Design review: a nanobody against a Coemansia RRM domain-containing protein

An arginine on a β-strand stood out at the binding site of the target, an RRM domain-containing protein from Coemansia. The starting nanobody met it with both backbone hydrogen bonds and a tryptophan ring. All structures and binding effects described here were computed, and none was measured.

Target sequence: MNAVRTQALRSAHHSKTITVKHNIDGVTNMSESLALLGHLKKFGTLVSFRFMRDPLTQERTGLAFASYMHFDDVNKAVSSRRQIVSGLQAPFNSIEVANFIESPNSNA

Starting binder sequence: QVQLQESGGGLVQAGGSLRLSCAASGSEFIEVFMGWYRQAPGKEREQVAGIYLFLKPRYADSVKGRFTISRDNDTVYLQMNSLKPEDTAVYYCAARVFKPGNLGDWLTYWGQGTQVTVSS

Computed backbone of the complex, before any changes:
Amino acid sequence: MNAVRTQALRSAHHSKTITVKHNIDGVTNMSESLALLGHLKKFGTLVSFRFMRDPLTQERTGLAFASYMHFDDVNKAVSSRRQIVSGLQAPFNSIEVANFIESPNSNA
Amino acid sequence: QVQLQESGGGLVQAGGSLRLSCAASGSEFIEVFMGWYRQAPGKEREQVAGIYLFLKPRYADSVKGRFTISRDNDTVYLQMNSLKPEDTAVYYCAARVFKPGNLGDWLTYWGQGTQVTVSS
Repeated sequence: MNAVRTQALRSAHHSKTITVKHNIDGVTNMSESLALLGHLKKFGTLVSFRFMRDPLTQERTGLAFASYMHFDDVNKAVSSRRQIVSGLQAPFNSIEVANFIESPNSNA
Repeated sequence: QVQLQESGGGLVQAGGSLRLSCAASGSEFIEVFMGWYRQAPGKEREQVAGIYLFLKPRYADSVKGRFTISRDNDTVYLQMNSLKPEDTAVYYCAARVFKPGNLGDWLTYWGQGTQVTVSS
């Protein structure tokens, strides 16, 4: 990774972004998507949210990205890696959240 | 601007192996997806393999167990083993970049393609 890419990874906007791993079978309609968004809004002011979709098929991948207005919102959101979303149905009601920018050796 | 450069295509006998590479350059954003697609004459382009950031690699059923995708920063590789004539196609690299901003959006970039030909 060159210095330019490291600098892009550390941009202020990327540091306010989290990854949201979810079960695609649990988020299949507007009501379920709004439940996920409502859950994420508990941590702070969302600026953006996007499901990651396959570039060719447009199918969901089970990954989404959310950006918050404030860094403190991100810290609250990632304080628990695994979370249960009320309004989604078991067993598809858990998500994993993490900072978009992570240390490569955090578990070493 | 992201530019994708494929390499490693060519002619190989059935049962042989090739390794494709794709290097992304010019990006100021993280590629959240990199993958390989292919298009045979008279057919629609199809996904072969892909790596989404933080997720396990995904493969088309037709290549599982024979092809392996891997990624090293902004370079993605496709190791193709046990090649069959049916694998003959132009192989395209794709990268998807999340552009942060007020709306947050995806930008998708494609390479020019590299020919893979598998003879009987």

Numbering is sequential along each chain and follows no antibody scheme. The arginine was target R50, engaged by binder L103, G104 and W106 in CDR3. Binder V32 in CDR1 lay against a hydrophobic patch of target M52, F65 and F100. CDR2 reached target T19, K21 and L63, while the framework's Y37 and Q47 hydrogen-bonded to target D54. Every change below was made in the binder.

Trial 1. I30F, L53F, G104T and T108F brought a steep decline in predicted affinity from the starting design, which was kept. Previously, I30 in CDR1 and L53 in CDR2 both rested on target F100, and the G104 backbone bonded to target R50. Every replacement added bulk, so crowding was plausible, but the variant could not be placed reliably enough to tell.

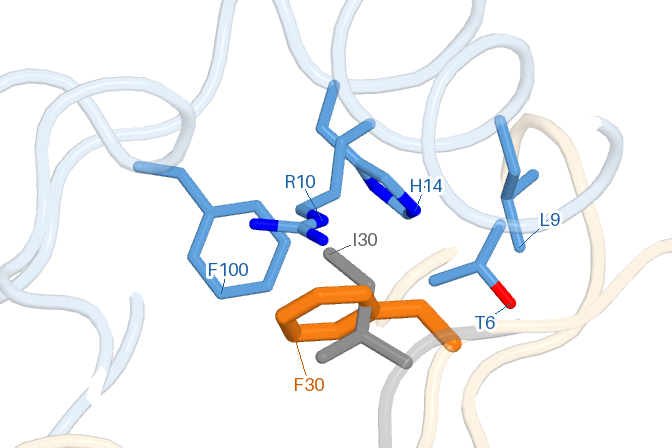
I30F is shown near target R10, H14 and F100, with the old side chain gray, the new one orange and target residues blue. Each close-up shows one of several predicted models, with close polar atoms joined by dashes; the text follows the consensus of the predictions, so the two can differ.

Trial 2. Compared with the starting design, the E28P, I30S, F98L and G101P variant ranked higher for predicted binding and was carried forward. The pose shifted. In CDR3, F98 had only grazed the target, whereas L98 lay against target H14, R50, F65 and F100 and made a backbone hydrogen bond to that histidine. Binder P101 settled on target S67, and the binder's K99 backbone bonded to target R50. In CDR1, S30 still met target F100, and P28 brushed the target's helix. Leucine may have fitted where a rigid ring could not, and the prolines may have steadied their loops, but no change was tested alone.

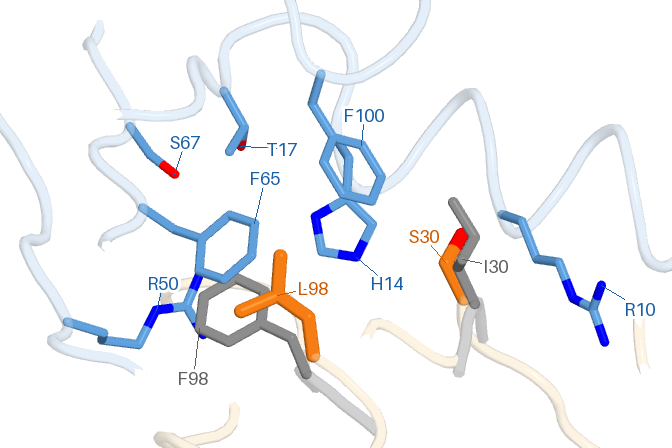
F98L and I30S are shown with target H14, R50, F65 and F100.

Trial 3. E31I was an affinity-enhancing change in the modelled complex and joined the best design so far. Both side chains at this CDR1 position only brushed target R10, so direct contacts did not explain the gain. Binder S30 acquired a hydrogen bond to target E102, suggesting a better-seated loop, although binder D74 also came near that like-charged glutamate.

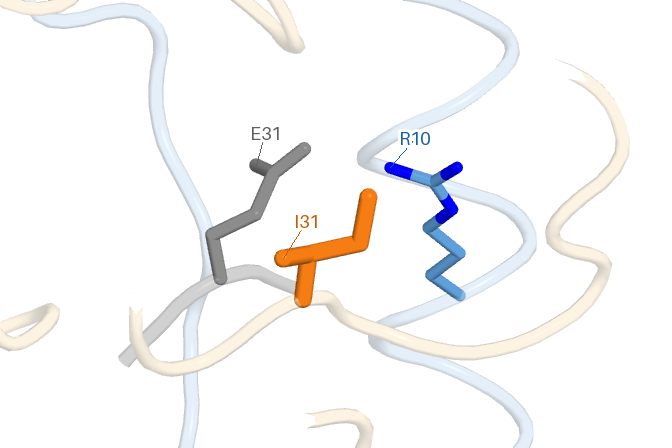
E31I is shown beside target R10.

Trial 4. R58Y, L98K, P101G and T108K were expected to weaken binding greatly and were dropped. No dependable pose emerged. Binder R58 had bonded to the backbone of target T61, L98 had lain among target H14, R50, F65 and F100, and P101 had met target S67. Lysine at 98 would have put positive charge beside an arginine and aromatic rings, and glycine may have loosened CDR3.

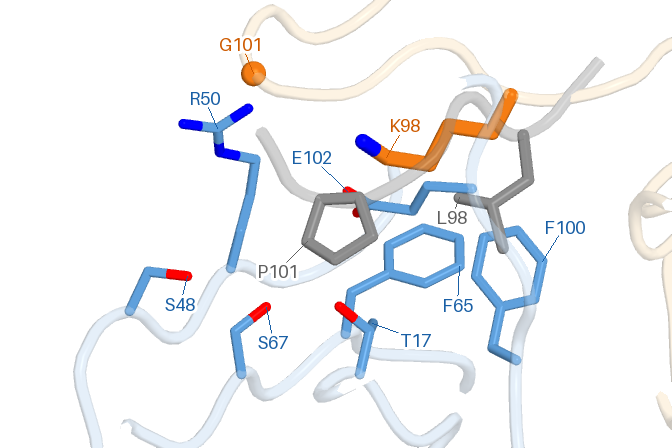
L98K and P101G are shown with target R50, F65, S67 and F100.

Trial 5. In the S30D and R96F variant, predicted recognition of the target was much poorer, and neither change was kept. R96 in CDR3 had lain along target M52 and P55 and bonded to the backbone of target R53, whereas phenylalanine scarcely reached that stretch. Binder D30 still touched target R10 and F100 but lost serine's hydrogen bond to target E102, an acid likely to repel it. Either loss could have mattered.

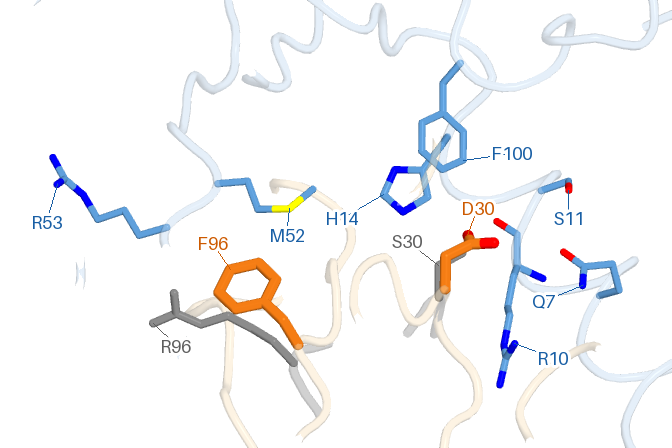
S30D and R96F are shown with target R10, M52, R53 and F100.

Trial 6. With L53A and R58N, computed affinity fell far below that of the best design so far. Both changes shortened CDR2 side chains. A53 gave up leucine's contact with target E102, and N58 lost arginine's hold on target T61, probably for lack of reach. CDR1 also lost hydrogen bonds to target R10 and E102.

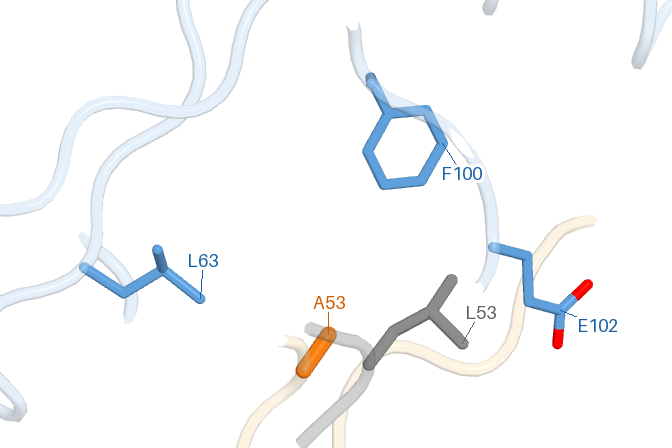
L53A is shown with target L63, F100 and E102.

Trial 7. Benchmarked against the best design so far, L53F alone ranked far lower for predicted binding. Leucine had rested against target E102, and with phenylalanine the binder had no trustworthy placement. The ring may have been too large or rigid for this arrangement of CDR2.

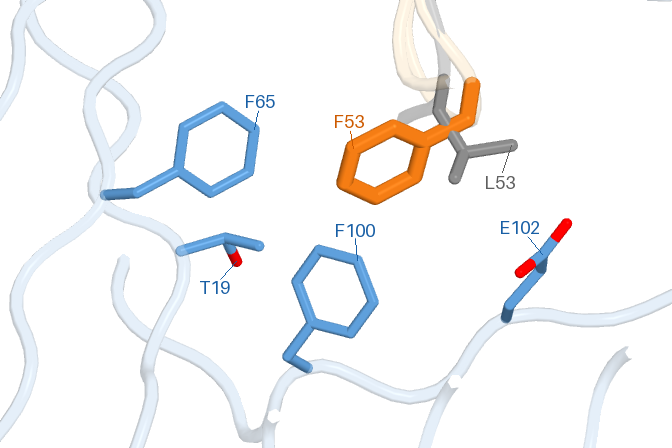
L53F is shown laid onto the earlier design's pose, with target T19, F65, F100 and E102.

Trial 8. K99Q and P101F were together affinity-reducing in the modelled complex and were set aside. Q99 lost the backbone hydrogen bond to target R50, although binder D105 gained such a bond. F101 only skimmed target H13, where proline had sat on target S67, and binder L98 came away from target R50. Removing proline's backbone constraint may have rearranged CDR3.

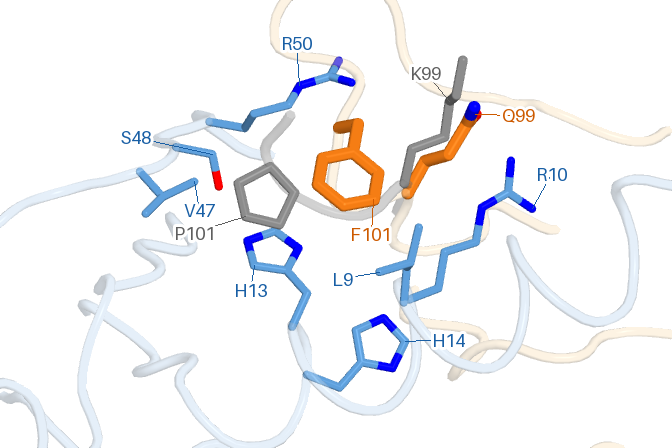
P101F and K99Q are shown with target H13, H14, S48 and R50.

Trial 9. R96V and D105R were expected to improve binding, and both entered the best design so far. V96 gave up the hydrogen bond to target R53 but stayed against target M52 and P55, nonpolar partners suited to valine. D105 had made no lasting contact, whereas R105 lay against target R50 and bonded to it through the binder backbone. Arginines can stack despite their like charge, which may have helped. Binder T108 also closed onto target P55. The gain could not be assigned to either change alone.

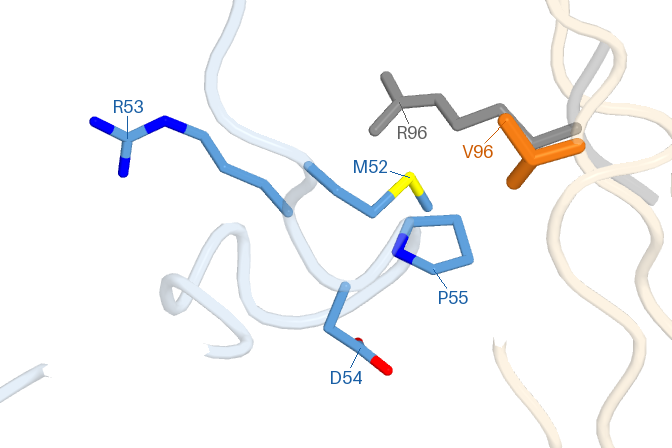
R96V is shown with target M52, R53, D54 and P55.

Trial 10. With P100T, predicted recognition was poorer, so proline stayed. This CDR3 proline had leaned on H13 in the target's helix, which threonine hardly touched. Binder S30 and N73 also lost their contacts with target R10 and Q7, respectively. The proline ring probably helped to seat the binder against that helix.

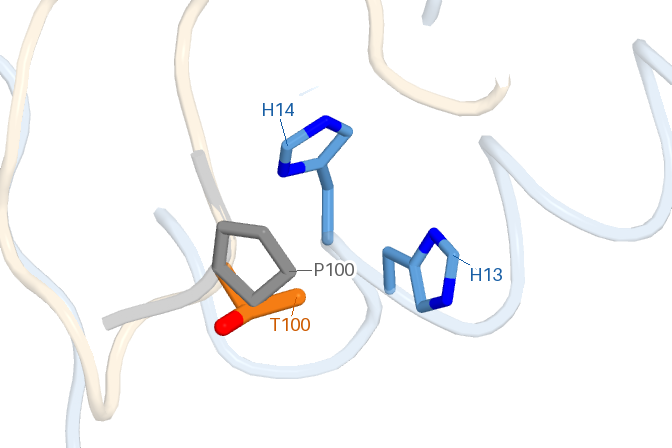
P100T is shown with target H13 and H14.

Trial 11. F33Y, I51T, L98G and W106Y gave a large decline in predicted affinity from the best design so far. G98 lost all of leucine's contacts with target H14, R50 and F65. Y33 kept target P55 but lost target M52, Y106 still covered target R50, and position 51 stayed clear of the target. The pose moved, and CDR1 lost its backbone bonds to target R10. The space left by leucine was a likely, though unisolated, cause.

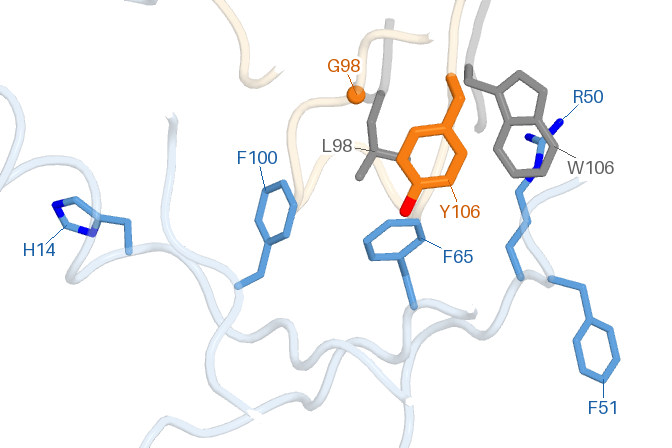
W106Y and L98G are shown with target H14, R50, F65 and F100.

Trial 12. Against the best design so far, the S27D, F29Q, I51T and T108I variant ranked much lower for computed binding. Binder S27 and F29 had made backbone hydrogen bonds to target R10, with the phenyl ring on target H13. In the altered pose, neither replacement held the target, while I108 still met target P55. The damage therefore seemed to lie in CDR1, where adding an acid produced no salt bridge to the arginine.

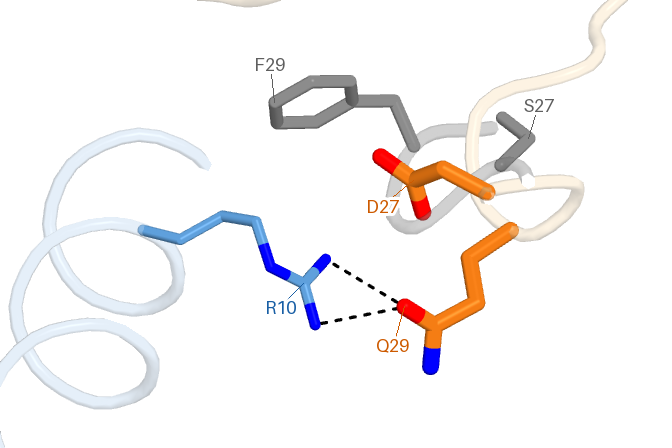
F29Q and S27D are shown with target R10, the old binder laid onto the new pose.

Trial 13. L53Y and P101E were strongly affinity-reducing in the model and were discarded. Binder L53 by now only grazed the target, whereas tyrosine reached target T19, F65 and F100 and bonded to the backbone of target I101. However, binder F54 lost its hold on target T19 and its backbone bond to target K21, and E101 left target S67. Tyrosine may have gained its contacts at its neighbour's expense.

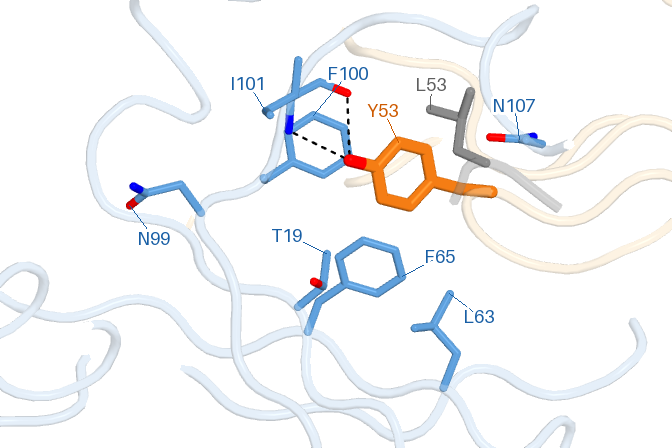
L53Y is shown with target T19, F65, F100 and I101.

Trial 14. L53F and G104L were expected to weaken binding and were not retained. F53 reached target T19, F65, F100 and S103. Binder L104 kept glycine's backbone bond to target R50 and added packing against that residue and target S48 and F65. These richer contacts did not explain the decline.

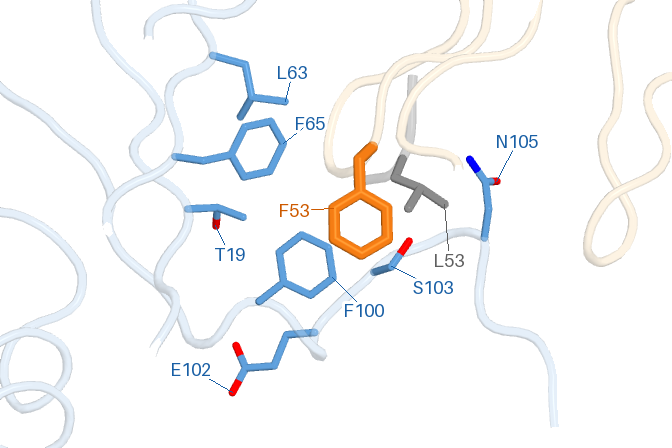
L53F is shown with target T19, F65, F100 and S103.

Trial 15. In the L53F and L55G variant, predicted recognition was far poorer than in the best design so far. L55 in CDR2 had covered target K21, T61 and L63, and glycine held none of them. F53 met target T19 and F100, but the binder shifted and its F54 left target F100. Losing leucine's nonpolar surface probably compounded the cost of F53.

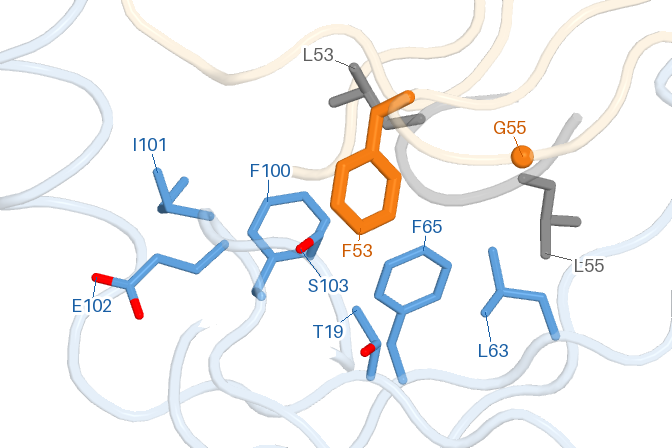
L53F and L55G are shown with target T19, L63, F65 and F100.

Trial 16. For L53F with V97T, computed affinity dropped sharply from the best design so far. Neither residue at CDR3 position 97 made steady contact with the target, so any effect there was presumably indirect. F53 now lay on target P104, while binder F54 lost target F100 and binder S30 lost target R10 and E102. The added ring may again have unsettled nearby residues.

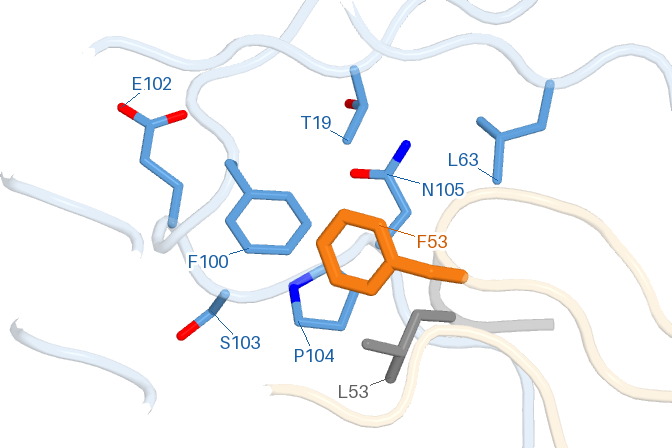
L53F is shown with target F100, E102, S103 and P104.

Trial 17. The S30Y, Y52H, K99S and T108I variant ranked far below the best design so far for predicted binding. Binder S30 had touched target R10 and bonded to target E102, and Y52 had lain on target M52 and T61. Tyrosine may have overfilled serine's place, and histidine may have covered the methionine less well, but the pose was too uncertain to show either.

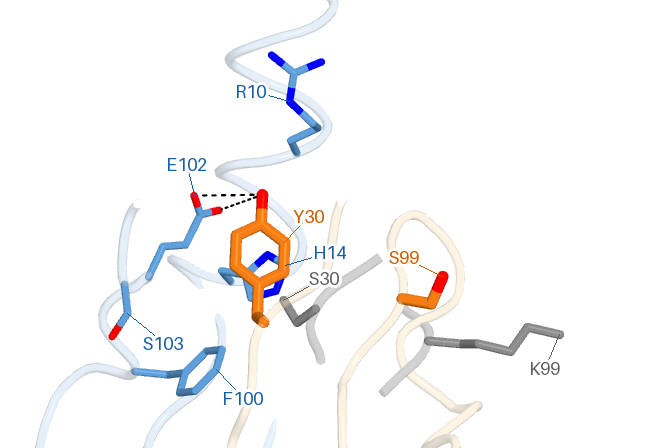
S30Y and K99S are shown with target R10, H14, F100 and E102.

The best design overall came from trial 9 and carried E28P, I30S, E31I, R96V, F98L, G101P and D105R. Its predicted binding was far better than that of the start, and its interface was modelled with confidence.

Final binder sequence: QVQLQESGGGLVQAGGSLRLSCAASGSPFSIVFMGWYRQAPGKEREQVAGIYLFLKPRYADSVKGRFTISRDNDTVYLQMNSLKPEDTAVYYCAAVVLKPPNLGRWLTYWGQGTQVTVSS

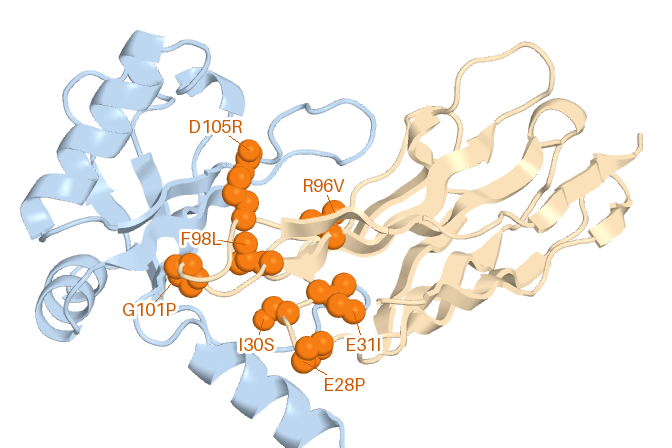
The final complex is shown with the target pale blue, the binder pale orange and side chains that differ from the start as orange spheres.

The predictions favored a CDR3 that surrounded target R50, with backbone hydrogen bonds from G104 and R105, the ring of W106, and a leucine at 98 that also reached target H14 and F65. They favored prolines at binder 100 and 101, against target H13 and S67. Target M52 and P55 suited nonpolar side chains such as binder F33 and V96, with polar framework residues Y37 and Q47 bonding to target D54. Binder V32 and F54 supplied hydrophobic cover for target F65 and F100, and L55 for target L63, while the long R58 reached target T61. In CDR1, the favored arrangement had the S27 and F29 backbones on target R10, a small hydrogen-bond donor at 30 for target E102, and isoleucine at 31.

The predictions disfavored phenylalanine at binder 53 and threonine at binder 100, each tested alone. Every variant with an aromatic ring at binder 53 fared worse, even when the ring added contacts. Less certainly, since these came in combinations, the predictions also argued against glycine at binder 55 or 98, lysine at 98, an acid or a large ring at 30, and replacing binder F29, R58 or P101.